Hydrophobic and ionic recognition of ribosomal protein uL29 by a nanobody

A surface rich in arginine and lysine poses a double problem. Its side chains end in positive charges that need water or a polar partner, yet their hydrocarbon stems, like the nonpolar residues between them, can be buried. Such a site lies on the helices of large ribosomal subunit protein uL29 from the FCB group. All structures here are computed, and computation, not measurement, decides whether a change raises, lowers or preserves binding.

Target: MKPHEIRELSDEEIRKRIQELKENLANLKFQAAIGGQVQNPVQVRYIRKDIARMKTILRIRELQAKQPSKSIEESKQ

Starting nanobody: EVQLLESGGGLVQPGGSLRLSCAASGRTSIIVYMAWFRQAPGKERELVSEIFFDGNIYYADSVKGRFTISRDNSKNTLYLQMNSLKPEDTAVYYCNAEVILDYDPYEYWGQGTLVTVSS

Structure prediction before any mutation:
């Protein structure tokens, strides 16, 4: 997904995309586990990267939305 | 911006162990993942292991069972515990981090730390 496309998505849309990617990843792992067609191992890594990028964007948006009076060193989730 | 500083390289005998450290500083909240790469003389740089912010881990087949990647979130420090070292593990090891700046991914690299496995 191109960076500018992610910029246009709401937090809810990003969370939906993350869930879709997690389902794709689970399917790829299941196919490999049952001895089916060996999927491209690089594809699994790319899906993990996309999920991680989207999670980071959500966290950055959350930090930017917080009041300046709250210290940013406490990011608990 | 993010700065990466590696340490822990050195000379060890085959079968020995080393622990590499990479301290990340600056705007560490924008880090997507961190990784170790290595480059042996005359060869291309290769991925050794990576750890994502959500805790997922990947190892290259050549190091599985011997190397362990970990991250201390409180210190923003990446570690690579290298056990059962072999001469073919000899390389410069680089710390790598991907960050997001204005929705674009960027990579940062450390200076590298030399690991030599030889008698």
């Amino acid at each position: 997904m191109k960076p500018h496309e992610i910029r246009e998505l709401s937090d809810e849309e990003i969370r939906k995309r993350i869930q879709e990617l997690k389902e794709n990843l689970a399917n790829l792992k299941f196919q490999a586990a049952i001895g089916g067609q060996v999927q491209n191992p690089v594809q699994v890594r790319y899906i993990r990267k996309d999920i991680a990028r989207m999670k980071t964007i959500l966290r950055i948006r959350e930090l930017q939305a917080k009041q300046p009076s709250k210290s940013i060193e406490e990011s608990k989730q | 911006e993010v700065q990466l500083l590696e340490s822990g390289g050195g000379l060890v005998q085959p079968g020995g162990s080393l622990r590499l450290s990479c301290a990340a500083s600056g705007r560490t909240s924008i880090i997507v993942y961190m990784a170790w790469f290595r480059q042996a003389p005359g060869k291309e740089r290769e991925l050794v292991s990576e750890i994502f912010f959500d805790g997922n881990i990947y190892y290259a087949d050549s190091v599985k069972g011997r190397f362990t990647i970990s991250r201390d979130n409180s210190k923003n420090t990446l570690y690579l515990q290298m056990n059962s070292l072999k001469p073919e593990d000899t390389a410069v090891y680089y710390c790598n981090a991907e960050v997001i700046l204005d929705y674009d991914p960027y990579e940062y690299w450390g200076q590298g730390t030399l690991v030599t496995v030889s008698s």

Numbering is sequential along each chain, not by antibody convention. Each round alters the best design so far, called the baseline. Substitutions are always in the binder.

Round 1. Versus the baseline, the Phe53Leu, Asn56Glu variant is predicted to be the weaker binder. No reliable pose emerges. In the baseline, CDR2 lays Phe53 against target Arg59 and hydrogen-bonds Asn56 to target Arg48. Leucine may be a poor replacement for a flat ring beside arginine, but the effects are not separated.

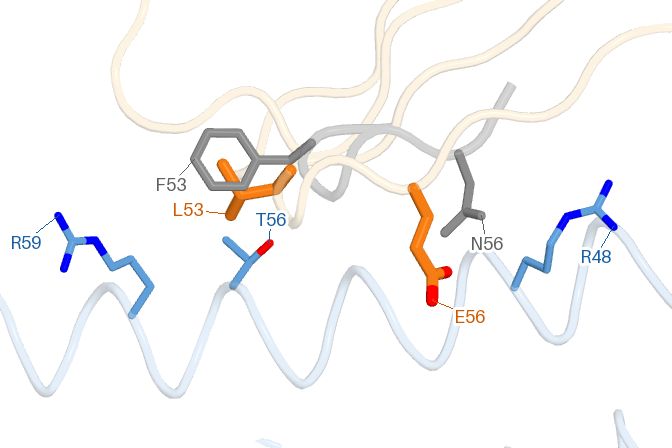
Asn56Glu and Phe53Leu near target Arg48, Thr56 and Arg59, with old side chains gray, new ones orange and target residues blue. In every panel, a dashed line is a polar contact in that particular model; the discussion ignores those that don't recur across predictions.

Round 2. The Val32Glu, Phe53Asp variant is predicted to bind worse, and its placement is uncertain. Val32 of CDR1 normally rests on target Ala52, Arg53 and Thr56, and Phe53 on Arg59. Even on a basic surface, carboxylates probably cost too much to desolvate where nonpolar groups fit.

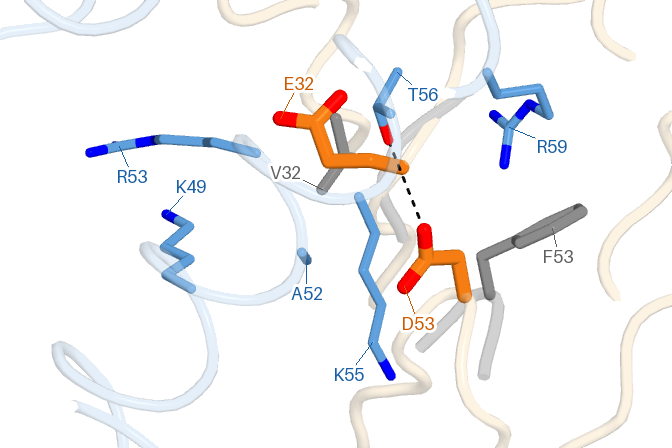
Val32Glu and Phe53Asp beside target Ala52, Arg53, Thr56 and Arg59.

Round 3. For Tyr33Ser with Asp104Gln, the computed verdict is an improved binder, which becomes the baseline. Ser33 keeps the hydrogen bond to target Lys49 without the ring's bulk. That lysine gains a salt bridge to binder Glu50 and contact with Glu98, suggesting that tyrosine was in the way. In CDR3, Gln104 settles against target Pro3 and may also contribute, while Asp102 loses its backbone hydrogen bond to target Arg7.

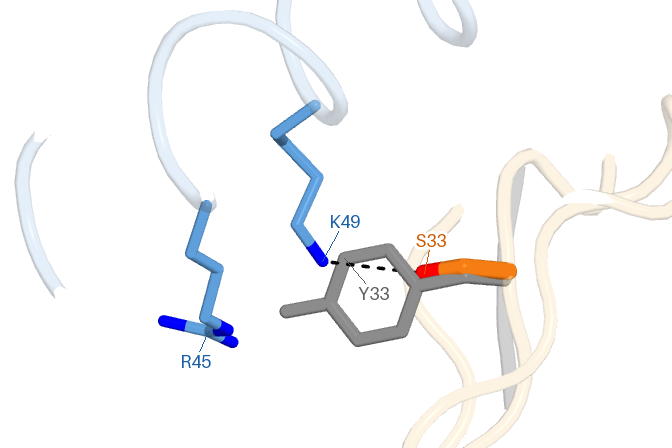
Tyr33Ser with target Arg45 and Lys49.

Round 4. Ile30Phe with Ile100Met is expected to leave binding about as it is, so the baseline stays. Phe30 extends from target Ile60 to Thr56, Arg59, Leu63 and Ile72, and Met100 adds Thr56 and Ile57. Binder Tyr103, however, loses target Pro3, Ile6 and its hydrogen bond to Arg61, which may cancel the gain.

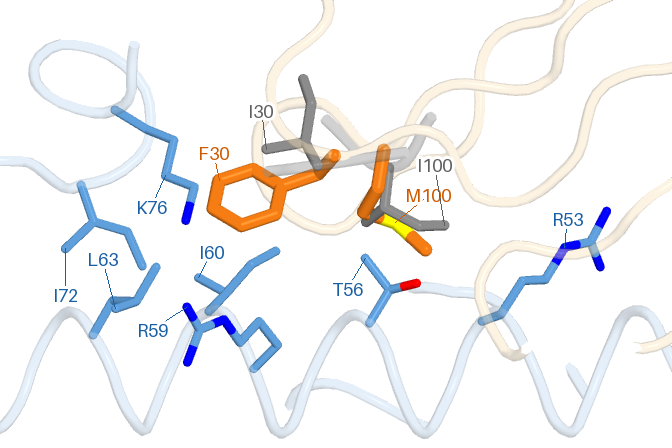
Ile30Phe and Ile100Met among target Arg53, Thr56, Arg59, Ile60 and Leu63.

Round 5. The Glu98Arg, Tyr103Phe variant is modelled as much weaker than the baseline, with no dependable pose. Arginine puts positive charge where Glu98 pairs with target Lys49 and Arg53, and phenylalanine lacks the hydroxyl that lets Tyr103 bond to target Arg61. Repulsion seems the greater hazard, though either could matter.

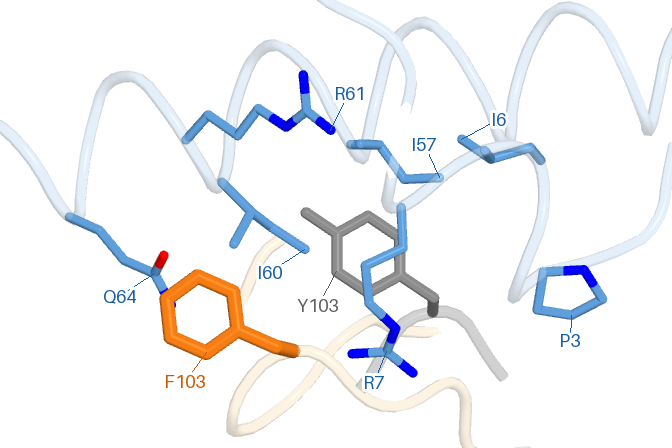
Tyr103Phe, overlaid on the baseline pose, near target Pro3, Arg7, Ile57 and Arg61.

Round 6. The Phe52Gln, Asp102Tyr variant binds far worse by prediction, and the model cannot place it confidently. Phe52 ordinarily covers target Arg48, Lys49 and Ala52, while Asp102 pairs with target Arg7. The variant gives up both a nonpolar cover and an ion pair.

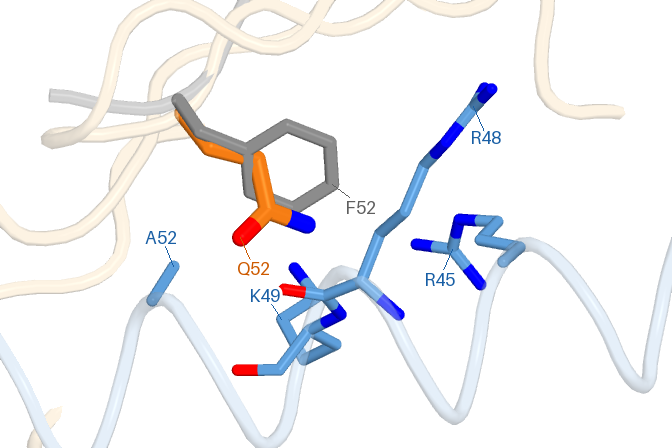
Phe52Gln, overlaid on the baseline pose, near target Arg48, Lys49 and Ala52.

Round 7. Ile30Phe, Asn56Glu, Tyr58Val and Leu101Arg together yield a predicted improvement, and all are carried forward. Phe30 adds target Leu63 to Ile60, and Glu56 forms a salt bridge with target Arg48 where Asn56 no longer holds a steady contact. Val58 only grazes Arg48, and Arg101, like the leucine before it, makes no lasting contact. Credit cannot be divided, but glutamate at 56 is evidently acceptable here, which casts suspicion on Phe53Leu in round 1.

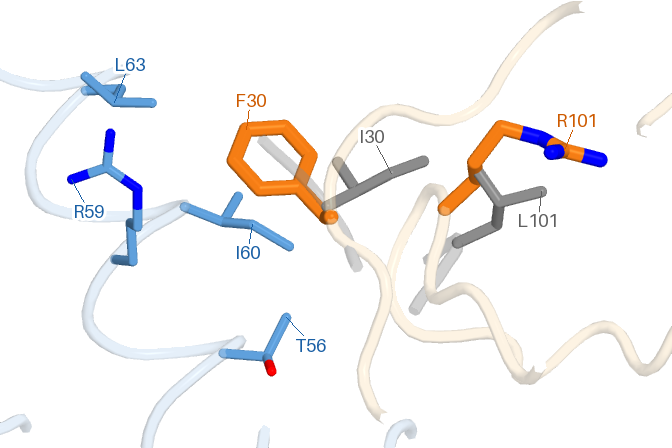
Ile30Phe and Leu101Arg, with target Thr56, Arg59, Ile60 and Leu63.

Round 8. Asp54Pro with Pro105Leu is computed to strengthen binding, giving a new baseline. Pro54 still touches target Lys55 but forfeits the aspartate's salt bridge. Leu105 keeps target Pro3 and reaches Arg53, and binder Val58 closes on target Arg48. Added nonpolar contact, or perhaps a stiffer CDR2, seems to outweigh the lost ion pair.

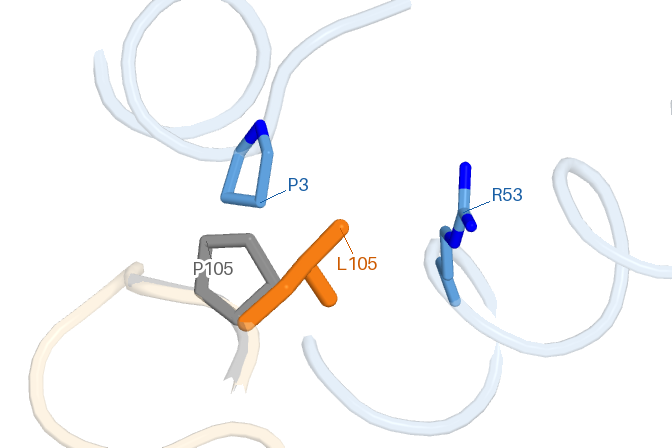
Pro105Leu with target Pro3 and Arg53.

Round 9. Against the baseline, the Ser33Tyr, Ile100Leu, Tyr103Leu, Leu105Pro variant is predicted to be far weaker. Tyr33 touches target Lys49 without a hydrogen bond, and binder Glu50 loses its bridge to that lysine. Leu103 gives up target Pro3 and the bond to Arg61, and both Leu100 and Pro105 let go of target Arg53. The damage may well be shared.

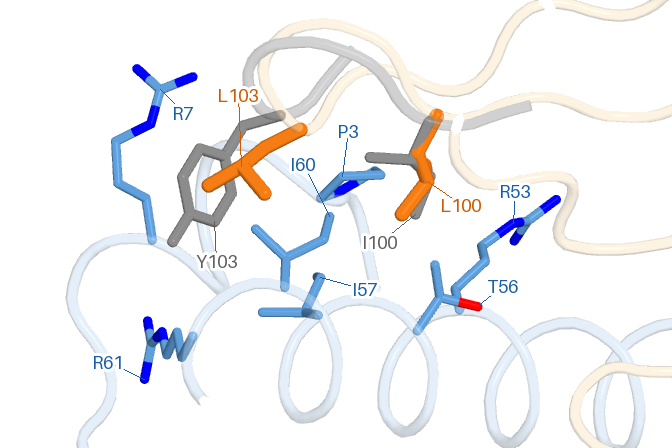
Tyr103Leu and Ile100Leu among target Pro3, Arg7, Arg53, Ile57 and Arg61.

Round 10. The Val58Phe, Glu98Tyr variant is expected to bind less well. Phe58 meets target Arg48 as valine does. Tyr98 hydrogen-bonds to target Lys49 but cannot replace the salt bridges to Lys49 and Arg53, and binder Ser33 and Glu50 also lose their bonds to the lysine. A neutral partner seems inadequate for this cluster of charge.

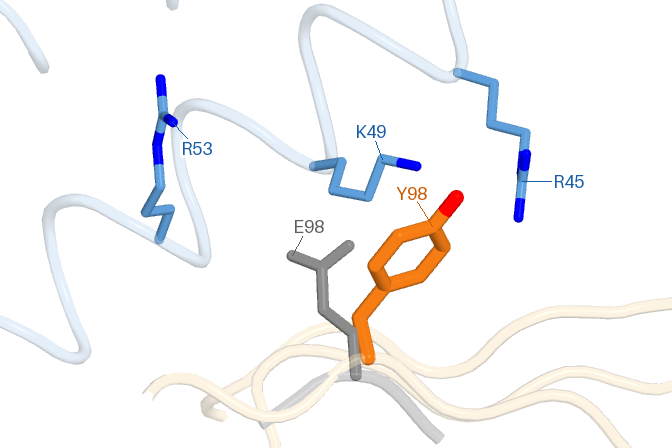
Glu98Tyr with target Arg45, Lys49 and Arg53.

Round 11. For Ser33Tyr with Ile100Phe, the prediction is a severely impaired binder. Phe100 widens its contact from target Arg53 and Ile57 to include Thr56 and Ile60. Yet, as in round 9, target Lys49 loses its bonds to binder residue 33 and Glu50. The recurrence implicates tyrosine, without clearing Phe100.

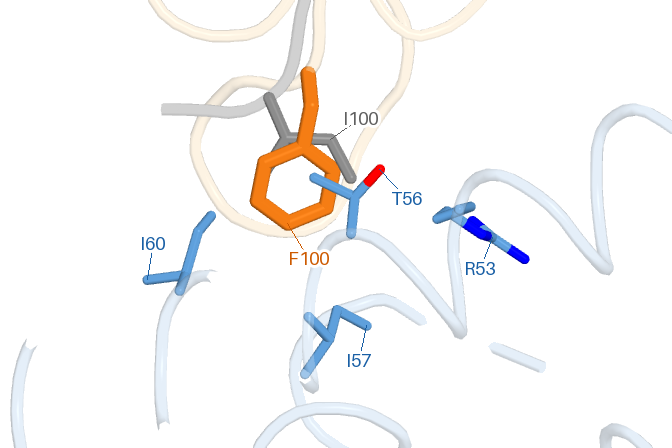
Ile100Phe against target Arg53, Thr56, Ile57 and Ile60.

Round 12. Phe53Gly with Glu98Gly is predicted to weaken binding sharply, and no trustworthy pose remains. Glycine removes both the ring lying on target Lys55, Thr56 and Arg59 and the carboxylate serving Lys49 and Arg53. It may also loosen the loops.

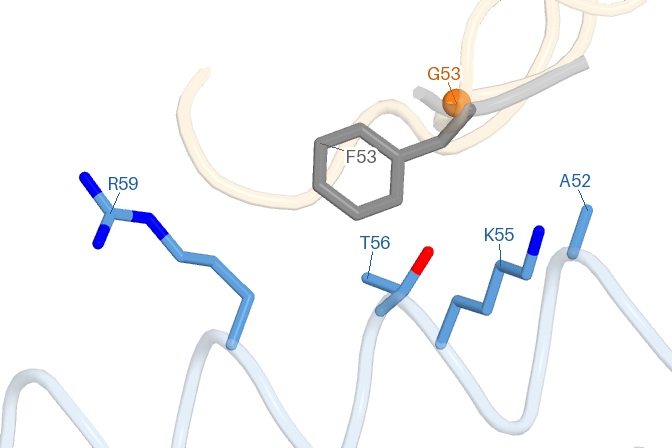
Phe53Gly, overlaid on the baseline pose, near target Lys55, Thr56 and Arg59.

Round 13. Compared with the baseline, the Val32Ile, Phe53Trp variant is modelled as weaker. Both larger side chains meet the same target residues as before, while binder Pro54 loses target Lys55 and Ile100 loses Arg53. The extra volume may nudge neighbours off the helix.

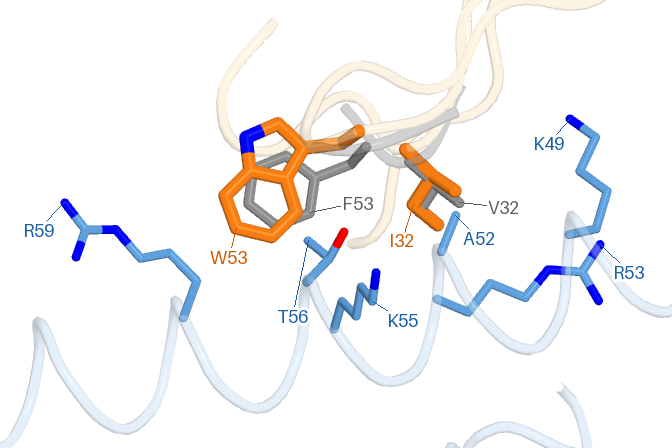
Val32Ile and Phe53Trp beside target Ala52, Arg53, Lys55, Thr56 and Arg59.

Round 14. The Val32Trp, Tyr103Ser variant is computed to bind much worse, with no settled pose. An indole is probably too large for the valine's place against target Ala52 and Thr56. Serine keeps a hydroxyl but lacks the ring that spans target Pro3, Arg7 and Ile57 and carries that hydroxyl to Arg61.

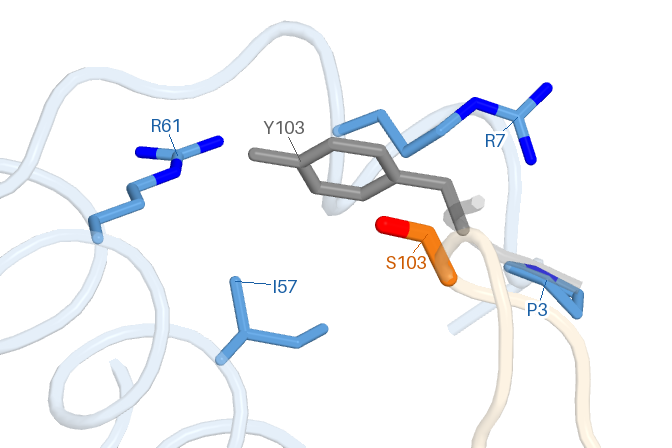
Tyr103Ser with target Pro3, Arg7, Ile57 and Arg61.

Round 15. Val32Phe with Tyr103Leu gives a binder predicted to be greatly impaired, and its position is unresolved. Leucine cannot hydrogen-bond to target Arg61. Since Leu103 allows a pose in round 9, crowding by Phe32 is a plausible further cause.

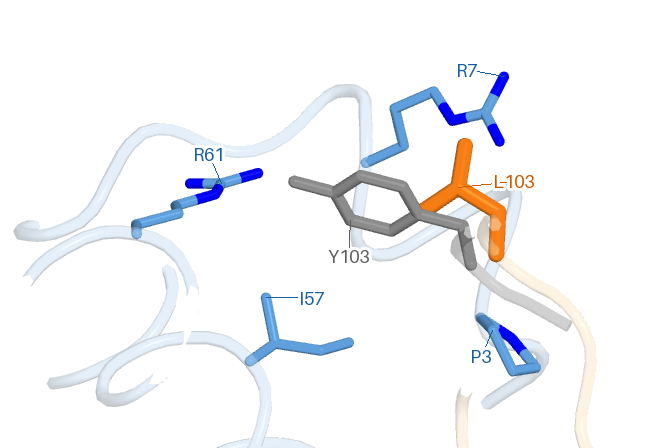
Tyr103Leu, overlaid on the baseline pose, near target Pro3, Arg7, Ile57 and Arg61.

Round 16. Ser33Asp, Glu50Asp, Asp102Trp and Leu105Lys together are expected to weaken binding greatly. No credible pose is found. The shorter Asp50 may fall short of target Arg45 and Lys49, and Asp33 crowds another acid into that network. Trp102 cannot form the salt bridge to target Arg7, and Lys105 brings like charge toward target Arg53.

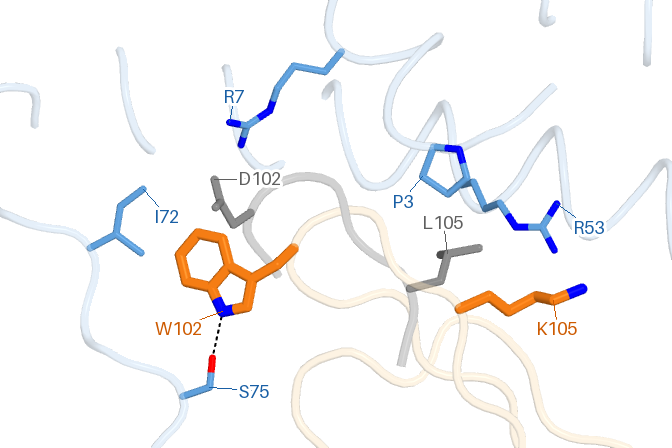
Leu105Lys and Asp102Trp with target Pro3, Arg7 and Arg53.

Round 17. Versus the baseline, the Phe30Trp, Val32Gln, Glu50Trp, Phe53Trp variant is predicted to be much the weaker binder, without a convincing pose. Trp50 removes the charge that pairs with target Arg45 and Lys49, Gln32 puts an amide in a nonpolar seat, and the rings at 30 and 53 grow. No single cause can be assigned.

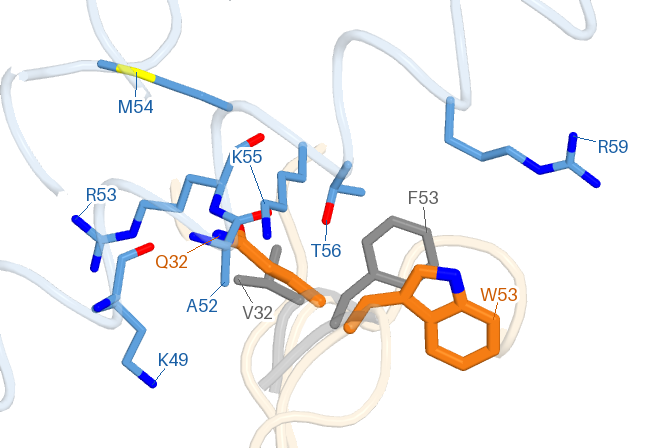
Val32Gln and Phe53Trp, overlaid on the baseline pose, near target Ala52, Arg53, Thr56 and Arg59.

Round 18. The Ile31Leu, Ser33Leu, Phe52Asn, Phe53Ser variant is modelled as binding far worse, and it cannot be reliably placed. Ile31 makes only a marginal contact with target Thr56. The likelier causes are the loss of both CDR2 rings from the target helix and of the serine's hydrogen bond to target Lys49.

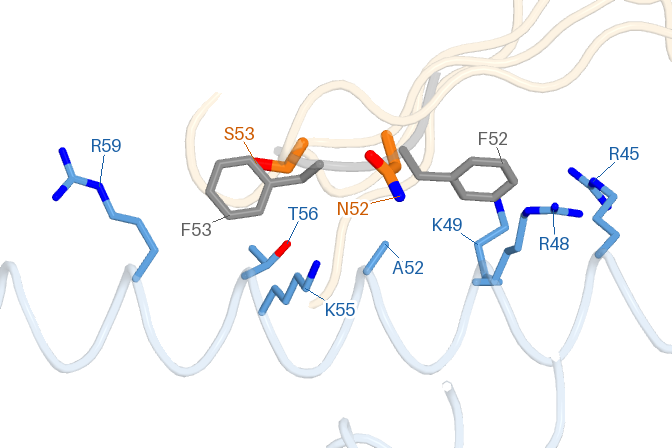
Phe53Ser and Phe52Asn, overlaid on the baseline pose, near target Arg48, Lys49, Ala52 and Arg59.

Round 19. For Phe30Gln with Asn96Glu, the computed verdict is a badly impaired binder. The pose changes: Gln30 has no steady contact, whereas Phe30 lies on target Ile60 and Leu63, and Glu96 pairs with target Lys22, although Asn96 only brushes Arg45. Losing a nonpolar anchor while adding an acid may favor another basic patch.

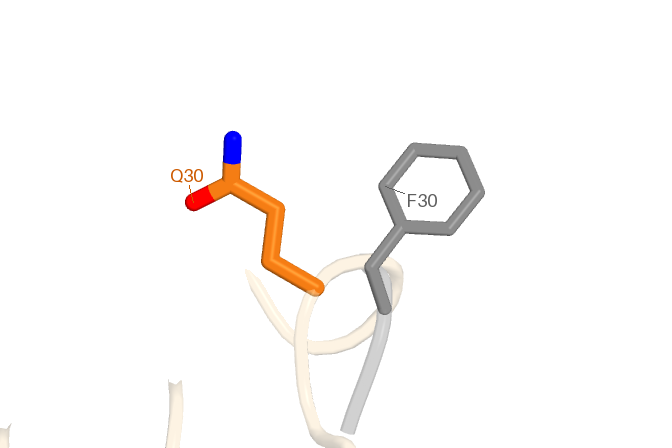
Phe30Gln, with the old binder laid onto the new pose and no target residue near enough to draw.

The best design is that of round 8, with a confidently modelled interface and far better predicted binding than the start. It carries Ile30Phe, Tyr33Ser, Asp54Pro, Asn56Glu, Tyr58Val, Leu101Arg, Asp104Gln and Pro105Leu.

Final nanobody: EVQLLESGGGLVQPGGSLRLSCAASGRTSFIVSMAWFRQAPGKERELVSEIFFPGEIVYADSVKGRFTISRDNSKNTLYLQMNSLKPEDTAVYYCNAEVIRDYQLYEYWGQGTLVTVSS

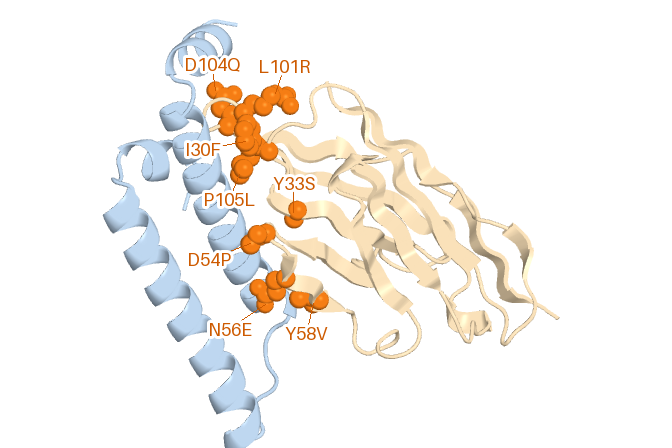
The final complex, with the target pale blue, the binder pale orange and side chains that differ from the start as orange spheres.

The predictions favor acids placed at particular target charges: Glu50 at Arg45 and Lys49, Glu98 at Lys49 and Arg53, Glu56 at Arg48, and Asp102 at Arg7. A small, polar Ser33 appears to leave room for the network around Lys49, whereas an acid at 54 is dispensable.

Between these charges they favor fitted nonpolar groups: a compact Val32, phenylalanines at 52 and 53 along the basic helix, Phe30 on target Ile60 and Leu63, and Ile100 and Leu105 beside target Arg53. Tyr103 supplies both a ring for packing and a hydroxyl for target Arg61.

Because substitutions always come in groups, these preferences are inferences. The predictions argue against bulk at 32 or 33, polar replacements for the nonpolar anchors, and removing or reversing the charge at 50, 98 or 102. Added contact tends not to help when it costs an established polar bond.